# Mutating a minibinder against a PARP-type domain

A methionine sits on a loop of the target, between a proline and a cysteine, offering a nonpolar patch in a site otherwise rich in lysine and arginine. The target is a PARP-type domain-containing protein from Euteleostomi, and its partner here is an 86-residue helical minibinder.

Target sequence: MAESSDRLYRAECAKSGRASCKKCGESIPRDSLRMAFMVQSPMCQGKVPHWYHFSCLWKVGHSIRQPGIEVDGFSELRWDDQQKVKKAAEAGGSHPPLPCCQLL

Starting binder: SSNNPSPRELVAKGKDLVSKMENVPVKSARLKRDADYQRADLEKKIRAMQRAIAAGGPIDEDVVEGLKEAIYSAYMALMAIKRANQ

Backbone model:
Amino acid sequence: MAESSDRLYRAECAKSGRASCKKCGESIPRDSLRMAFMVQSPMCQGKVPHWYHFSCLWKVGHSIRQPGIEVDGFSELRWDDQQKVKKAAEAGGSHPPLPCCQLL
Amino acid sequence: SSNNPSPRELVAKGKDLVSKMENVPVKSARLKRDADYQRADLEKKIRAMQRAIAAGGPIDEDVVEGLKEAIYSAYMALMAIKRANQ
Repeated sequence: MAESSDRLYRAECAKSGRASCKKCGESIPRDSLRMAFMVQSPMCQGKVPHWYHFSCLWKVGHSIRQPGIEVDGFSELRWDDQQKVKKAAEAGGSHPPLPCCQLL
Repeated sequence: SSNNPSPRELVAKGKDLVSKMENVPVKSARLKRDADYQRADLEKKIRAMQRAIAAGGPIDEDVVEGLKEAIYSAYMALMAIKRANQ
């Protein structure tokens, strides 16, 4: 059984500058920390990543409680990047992305 | 029945999808706007893959993933149109 193939998220340092963020549309700089939401494609075998800038993932309302379990590639990140993901997950996992009292 | 389509197979799938999207009637302005956006993005990703194939070296993983993602998004737009036409 491929238990790791069930992960909805992936994290890595960007391999090129050619991927675009699905939230803001801008390219993701090479070597920057990026995160993906993984979707199963009905047209191709395997999952495809919807890439985001690290900060953009959390703005679309994703919640990750245990990054070491839920995020594919987490253990392969640099230690500093692991801490960034853990911190962001703690901040995002217990609260909505925007507080109600600050809505437009 | 390709389990892991080659770069050329991905281009073929993308072009087939573009053709299907060009030929489907669209009743909703919102669905047409989204489908046109996704088709244009798919066409861009097809051209990027074709350039990478023509270059003859290893193909950048982001180019491959970008085309796969564009196929997914365009397919979803097409399915939304087909559901609305039923």

All structures and binding effects described here are computed, and none was measured in an experiment.

The binder's third helix supplies most of the interface. Acidic residues near its start meet target K15, R18 and R34, while its later turns cover target P42 and M43. Each mutant is compared with the parent, the best design so far.

## D60→F + D62→N + Y72→A

The mutant D60→F + D62→N + Y72→A ranks worse. In the parent, binder D60 and D62 form salt bridges with target R18 and R34, respectively, and binder Y72 lies against target V39, S41, P42, V48 and H50. Losing either charge or the ring could matter, but the mutant cannot be placed reliably on the target.

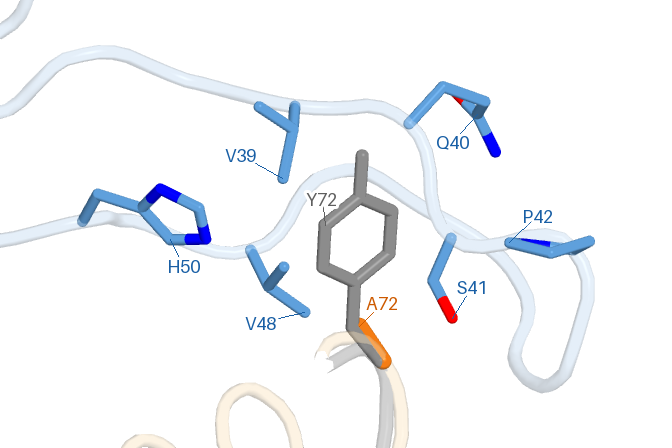
Y72→A overlaid on the parent's pose near target V39, P42 and H50, with the old side chain gray, the new one orange and target residues blue. In every panel, a dashed line is a polar contact in that particular model; a bond that most other predictions lack is treated as absent in the text.

## I71→F + Y72→T

Predicted binding is about unchanged by I71→F + Y72→T, so the parent stays. Binder F71 reaches target P42 as well as M43. The smaller T72 keeps target P42 and hydrogen-bonds to S41, giving up the ring's other contacts. Target M43 gains binder L10 and loses binder Y75. These gains and losses may cancel.

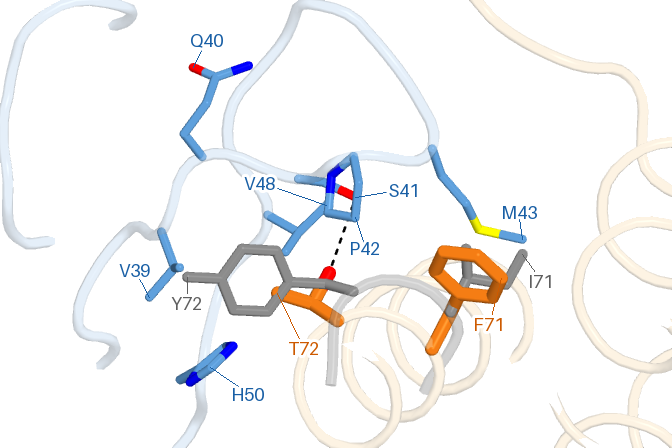
I71→F + Y72→T beside target S41, P42 and M43.

## D60→Q + E69→I

With D60→Q + E69→I, predicted affinity is lower. The mutations remove the acids that pair with target R18 and K22. No trustworthy pose emerges, so weaker attraction to this basic surface is only an inference.

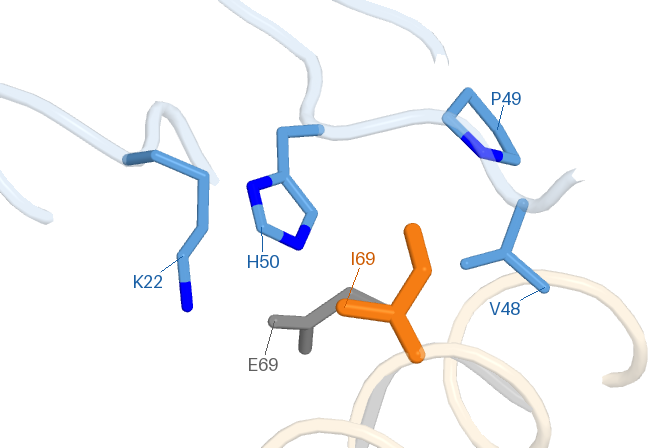
E69→I overlaid on the parent's pose near target K22 and H50.

## D60→Y

On its own, D60→Y is predicted to be harmful. Binder D60 sits in the loop before the third helix, and tyrosine cannot reproduce its salt bridge with target R18. The ring may fail to compensate in this parent, though its placement is uncertain.

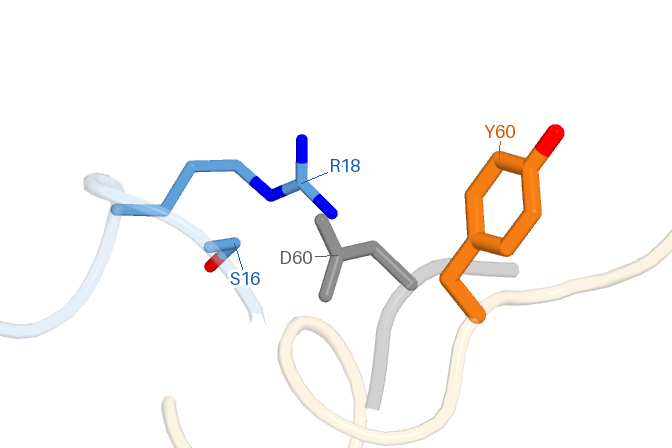
D60→Y beside target S16 and R18.

## E69→K + Y75→F

The pair E69→K + Y75→F is computed to be unfavorable. Lysine puts a positive charge where binder E69 pairs with target K22, while phenylalanine removes the hydroxyl from a ring resting on target P42 and M43. Repulsion is a plausible cause, but there is no dependable model of the complex to check.

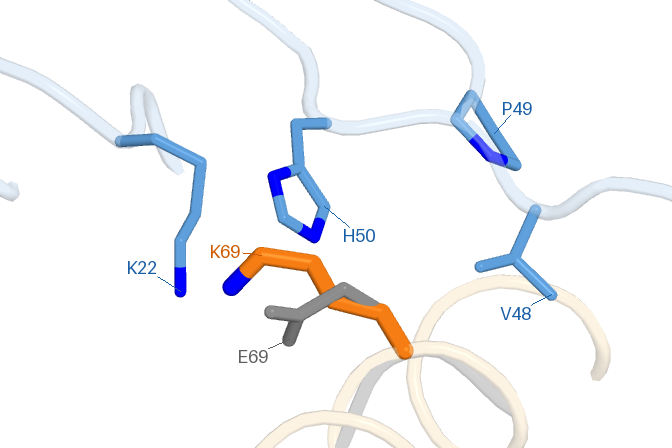
E69→K overlaid on the parent's pose near target K22 and H50.

## D62→E + V63→I + E69→D

Predicted binding is reduced by D62→E + V63→I + E69→D. Binder D62 hydrogen-bonds to target S16 besides pairing with R34, binder V63 grazes target R18, and binder E69 reaches target K22. Every charge is preserved, yet the pose becomes uncertain, which suggests that side-chain length and shape matter too.

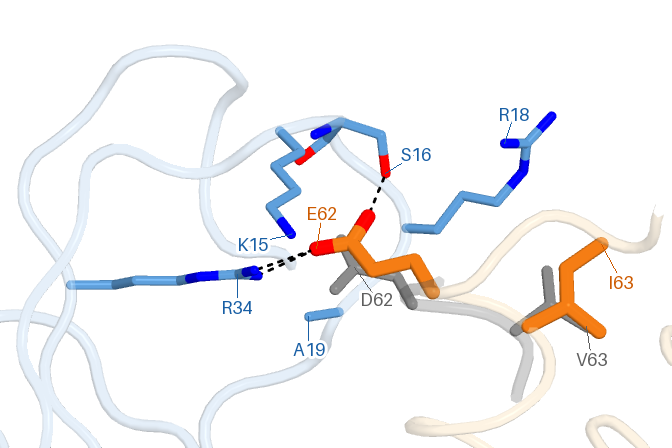
D62→E + V63→I near target S16, R18 and R34.

## K13→M + I71→M

Predicted affinity is higher with K13→M + I71→M, and this mutant becomes the parent. In the binder's first helix, K13 hydrogen-bonds to the backbone of target M43, whereas M13 only brushes that residue. Binder M71 keeps the contact that isoleucine makes with M43, and binder Y72 loses contact with target S41 and V48. Flexible, nonpolar side chains may suit the target methionine, although neither mutation can take the credit alone.

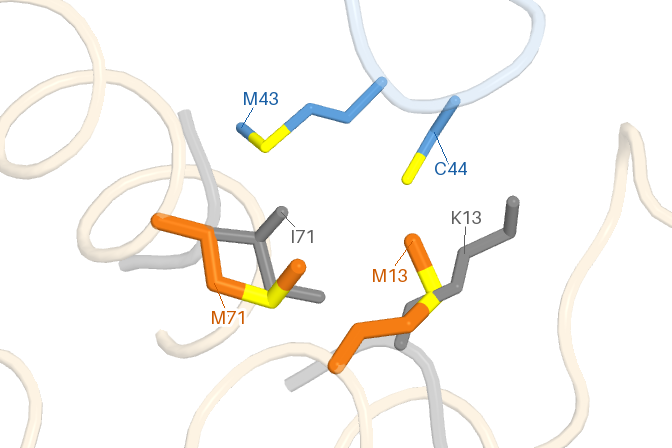
K13→M + I71→M beside target M43 and C44.

## E61→W + Y75→W

The mutant E61→W + Y75→W ranks far worse. Binder E61 forms a salt bridge with target K15 that tryptophan cannot make, and position 75 must fit a larger ring against target P42 and M43. Lost charge or crowding could be responsible, as the bound arrangement is unresolved.

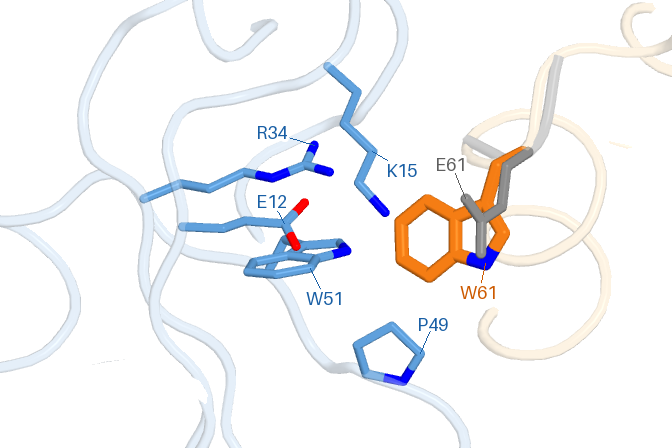
E61→W overlaid on the parent's pose near target K15, R34 and W51.

## E61→Y + E65→I + K68→I

Predicted affinity is much lower for E61→Y + E65→I + K68→I. In the parent, binder E61 pairs with target K15, binder E65 meets target P49 and hydrogen-bonds to W51, and binder K68 leans on target V48. The more hydrophobic mutant has no reliable pose. It shares the loss of E61 with the previous mutant, which points to that salt bridge without isolating it.

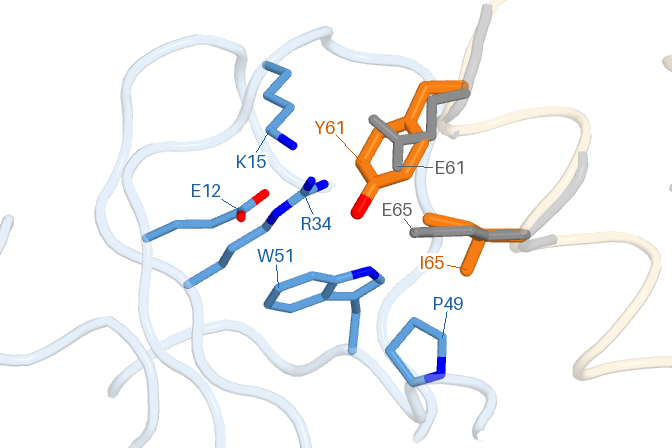
E61→Y + E65→I overlaid on the parent's pose near target K15, P49 and W51.

## Q38→E + D41→M + S73→D

Together, Q38→E + D41→M + S73→D are predicted to be harmful. In the binder's second helix, position 38 keeps its marginal contact with target K22, and position 41 loses its own. Binder D73 turns serine's hydrogen bond with K22 into a salt bridge, while binder E69 loses a hydrogen bond to target H50. Clustering acids around one lysine may cost more than the new bridge returns.

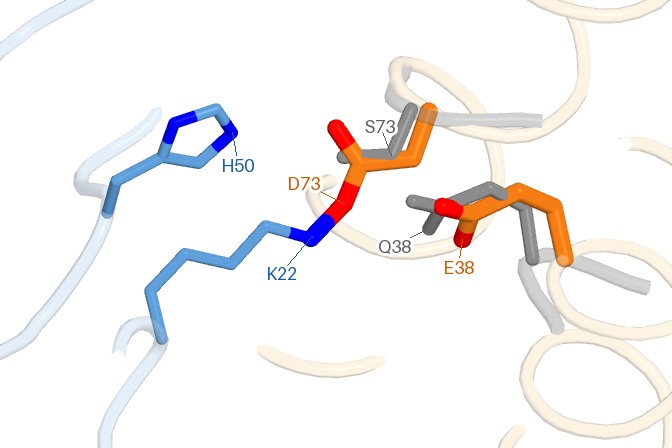
S73→D + Q38→E near target K22 and H50.

## E65→N

Predicted binding is greatly improved by E65→N, which is carried forward. Binder N65 keeps the contact with target P49 but drops glutamate's hydrogen bond to target W51. The hydrogen bond between binder E69 and target H50 also disappears. These contacts do not explain the gain. Perhaps a shorter, neutral amide is easier to shield from water beside proline than a charged carboxylate.

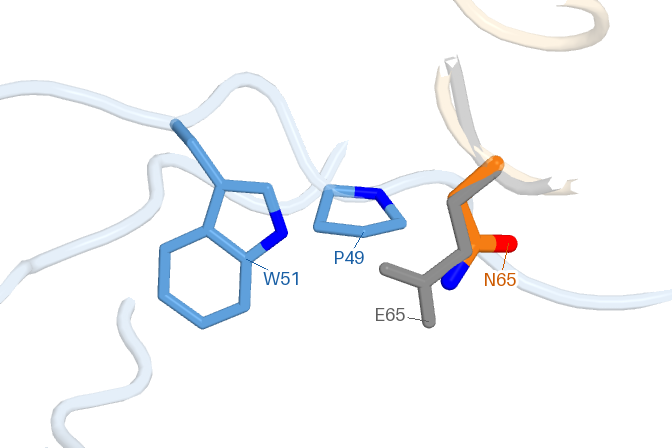
E65→N beside target P49 and W51.

## V26→I + E69→S + R83→K

The mutant V26→I + E69→S + R83→K ranks better and becomes the parent. Binder S69 replaces glutamate's packing and salt bridge with hydrogen bonds to target K22 and H50. Binder positions 26 and 83 have no lasting target contact before or after, making serine the likeliest contributor, though it is not tested alone. Position 69 evidently can do without a charge, and a small hydroxyl may fit better than the isoleucine, lysine or aspartate of earlier combinations.

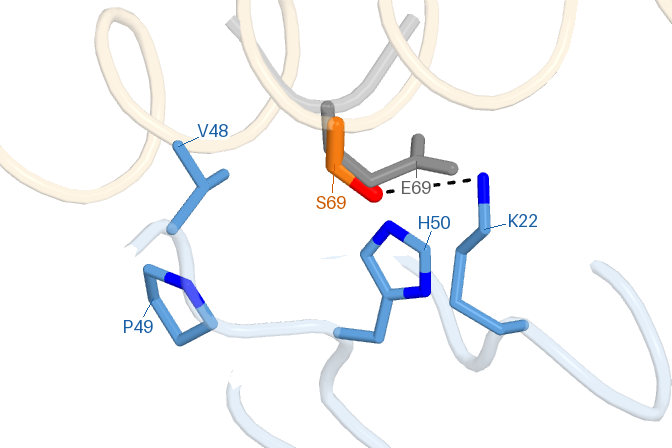
E69→S beside target K22 and H50.

## D62→A

D62→A is computed to be strongly unfavorable. In this parent, binder D62 hydrogen-bonds to target S16, nestles against R18 and A19, and pairs with R34. Alanine's methyl group can make neither polar interaction, which probably explains why no convincing complex is predicted.

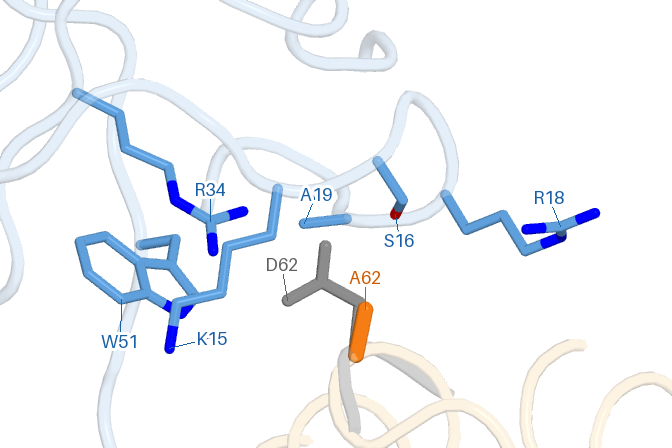
D62→A overlaid on the parent's pose near target S16, R18, A19 and R34.

## D60→W

D60→W is predicted to be harmless but brings no clear gain, so aspartate stays. Binder W60 gives up the salt bridge and lies against target S16 and R18. A broad indole against arginine may repay the lost charge pairing. Tyrosine ranks worse here in an earlier parent, so either the ring or the surrounding sequence could account for the difference.

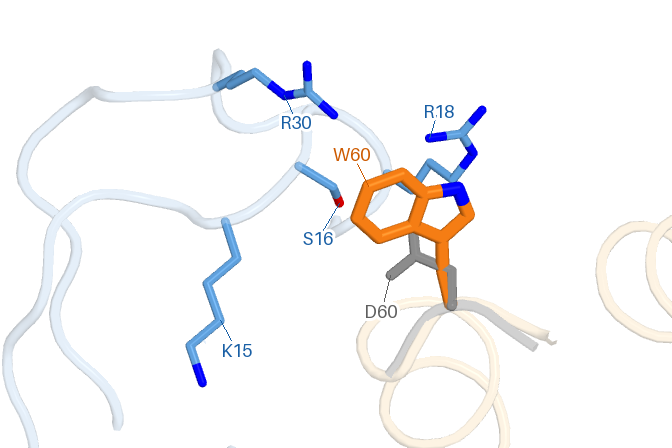
D60→W beside target S16 and R18.

## D62→S

With D62→S, predicted binding is sharply reduced. Serine can form hydrogen bonds, but it cannot replace the salt bridge to target R34, and the pose is again uncertain. Taken with alanine, it suggests that binder position 62 needs a carboxylate rather than polarity alone.

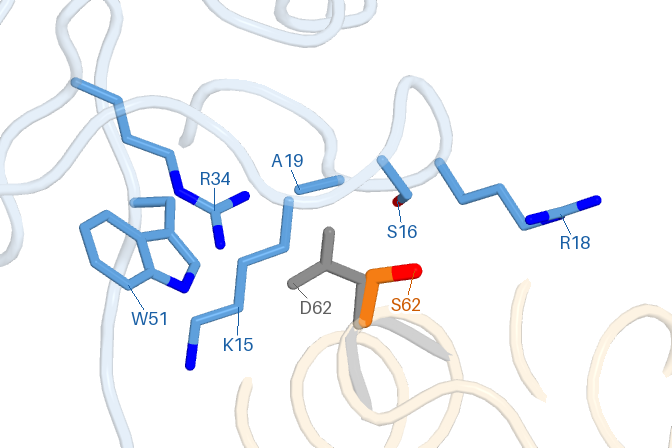
D62→S overlaid on the parent's pose near target S16 and R34.

## S2→I + S6→T + Q50→E

The mutant S2→I + S6→T + Q50→E ranks about level with the parent and is not kept. None of the original binder residues holds a steady contact with the target, and among the replacements only I2 skims target M43. Such peripheral positions would be expected to matter little.

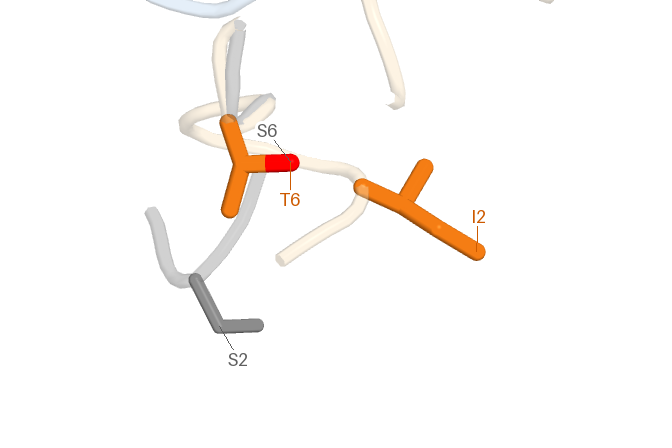
S2→I + S6→T with the parent overlaid on the mutant's pose and no target residue near enough to draw.

## The best design and what the target favors

The best design carries K13→M + V26→I + E65→N + E69→S + I71→M + R83→K and ranks far better than the start.

Final binder: SSNNPSPRELVAMGKDLVSKMENVPIKSARLKRDADYQRADLEKKIRAMQRAIAAGGPIDEDVVNGLKSAMYSAYMALMAIKKANQ

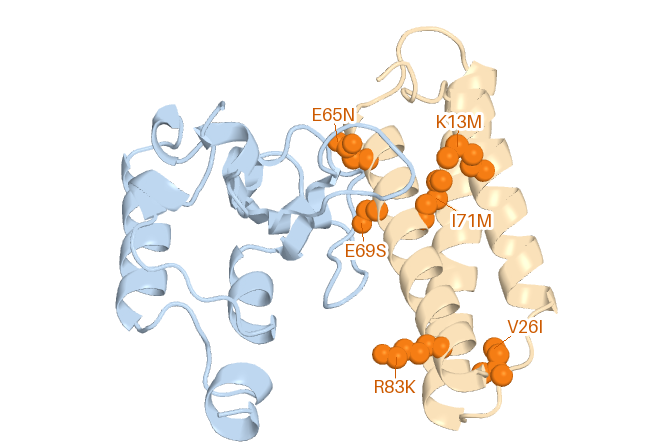
The final complex, with the target pale blue, the binder pale orange and side chains that differ from the start as orange spheres.

The predictions favor acids facing the target's basic patch. The clearest case is binder D62, against target S16 and R34. Binder E61 appears worth keeping opposite target K15, while position 60, beside target R18, accepts aspartate or tryptophan in the final sequence.

Midway along the helix, they favor compact, neutral polar side chains: binder N65 against target P49 and, less certainly, binder S69 and S73 by target K22. Around target P42 and M43, the preferred design presents a largely nonpolar surface of binder M13, M71, Y72 and Y75, although T72 is tolerated alongside F71.

Above all, the predictions argue against replacing binder D62. On evidence from combined mutations, they also discourage aromatic rings at binder position 61, and either a lysine or extra acids facing target K22.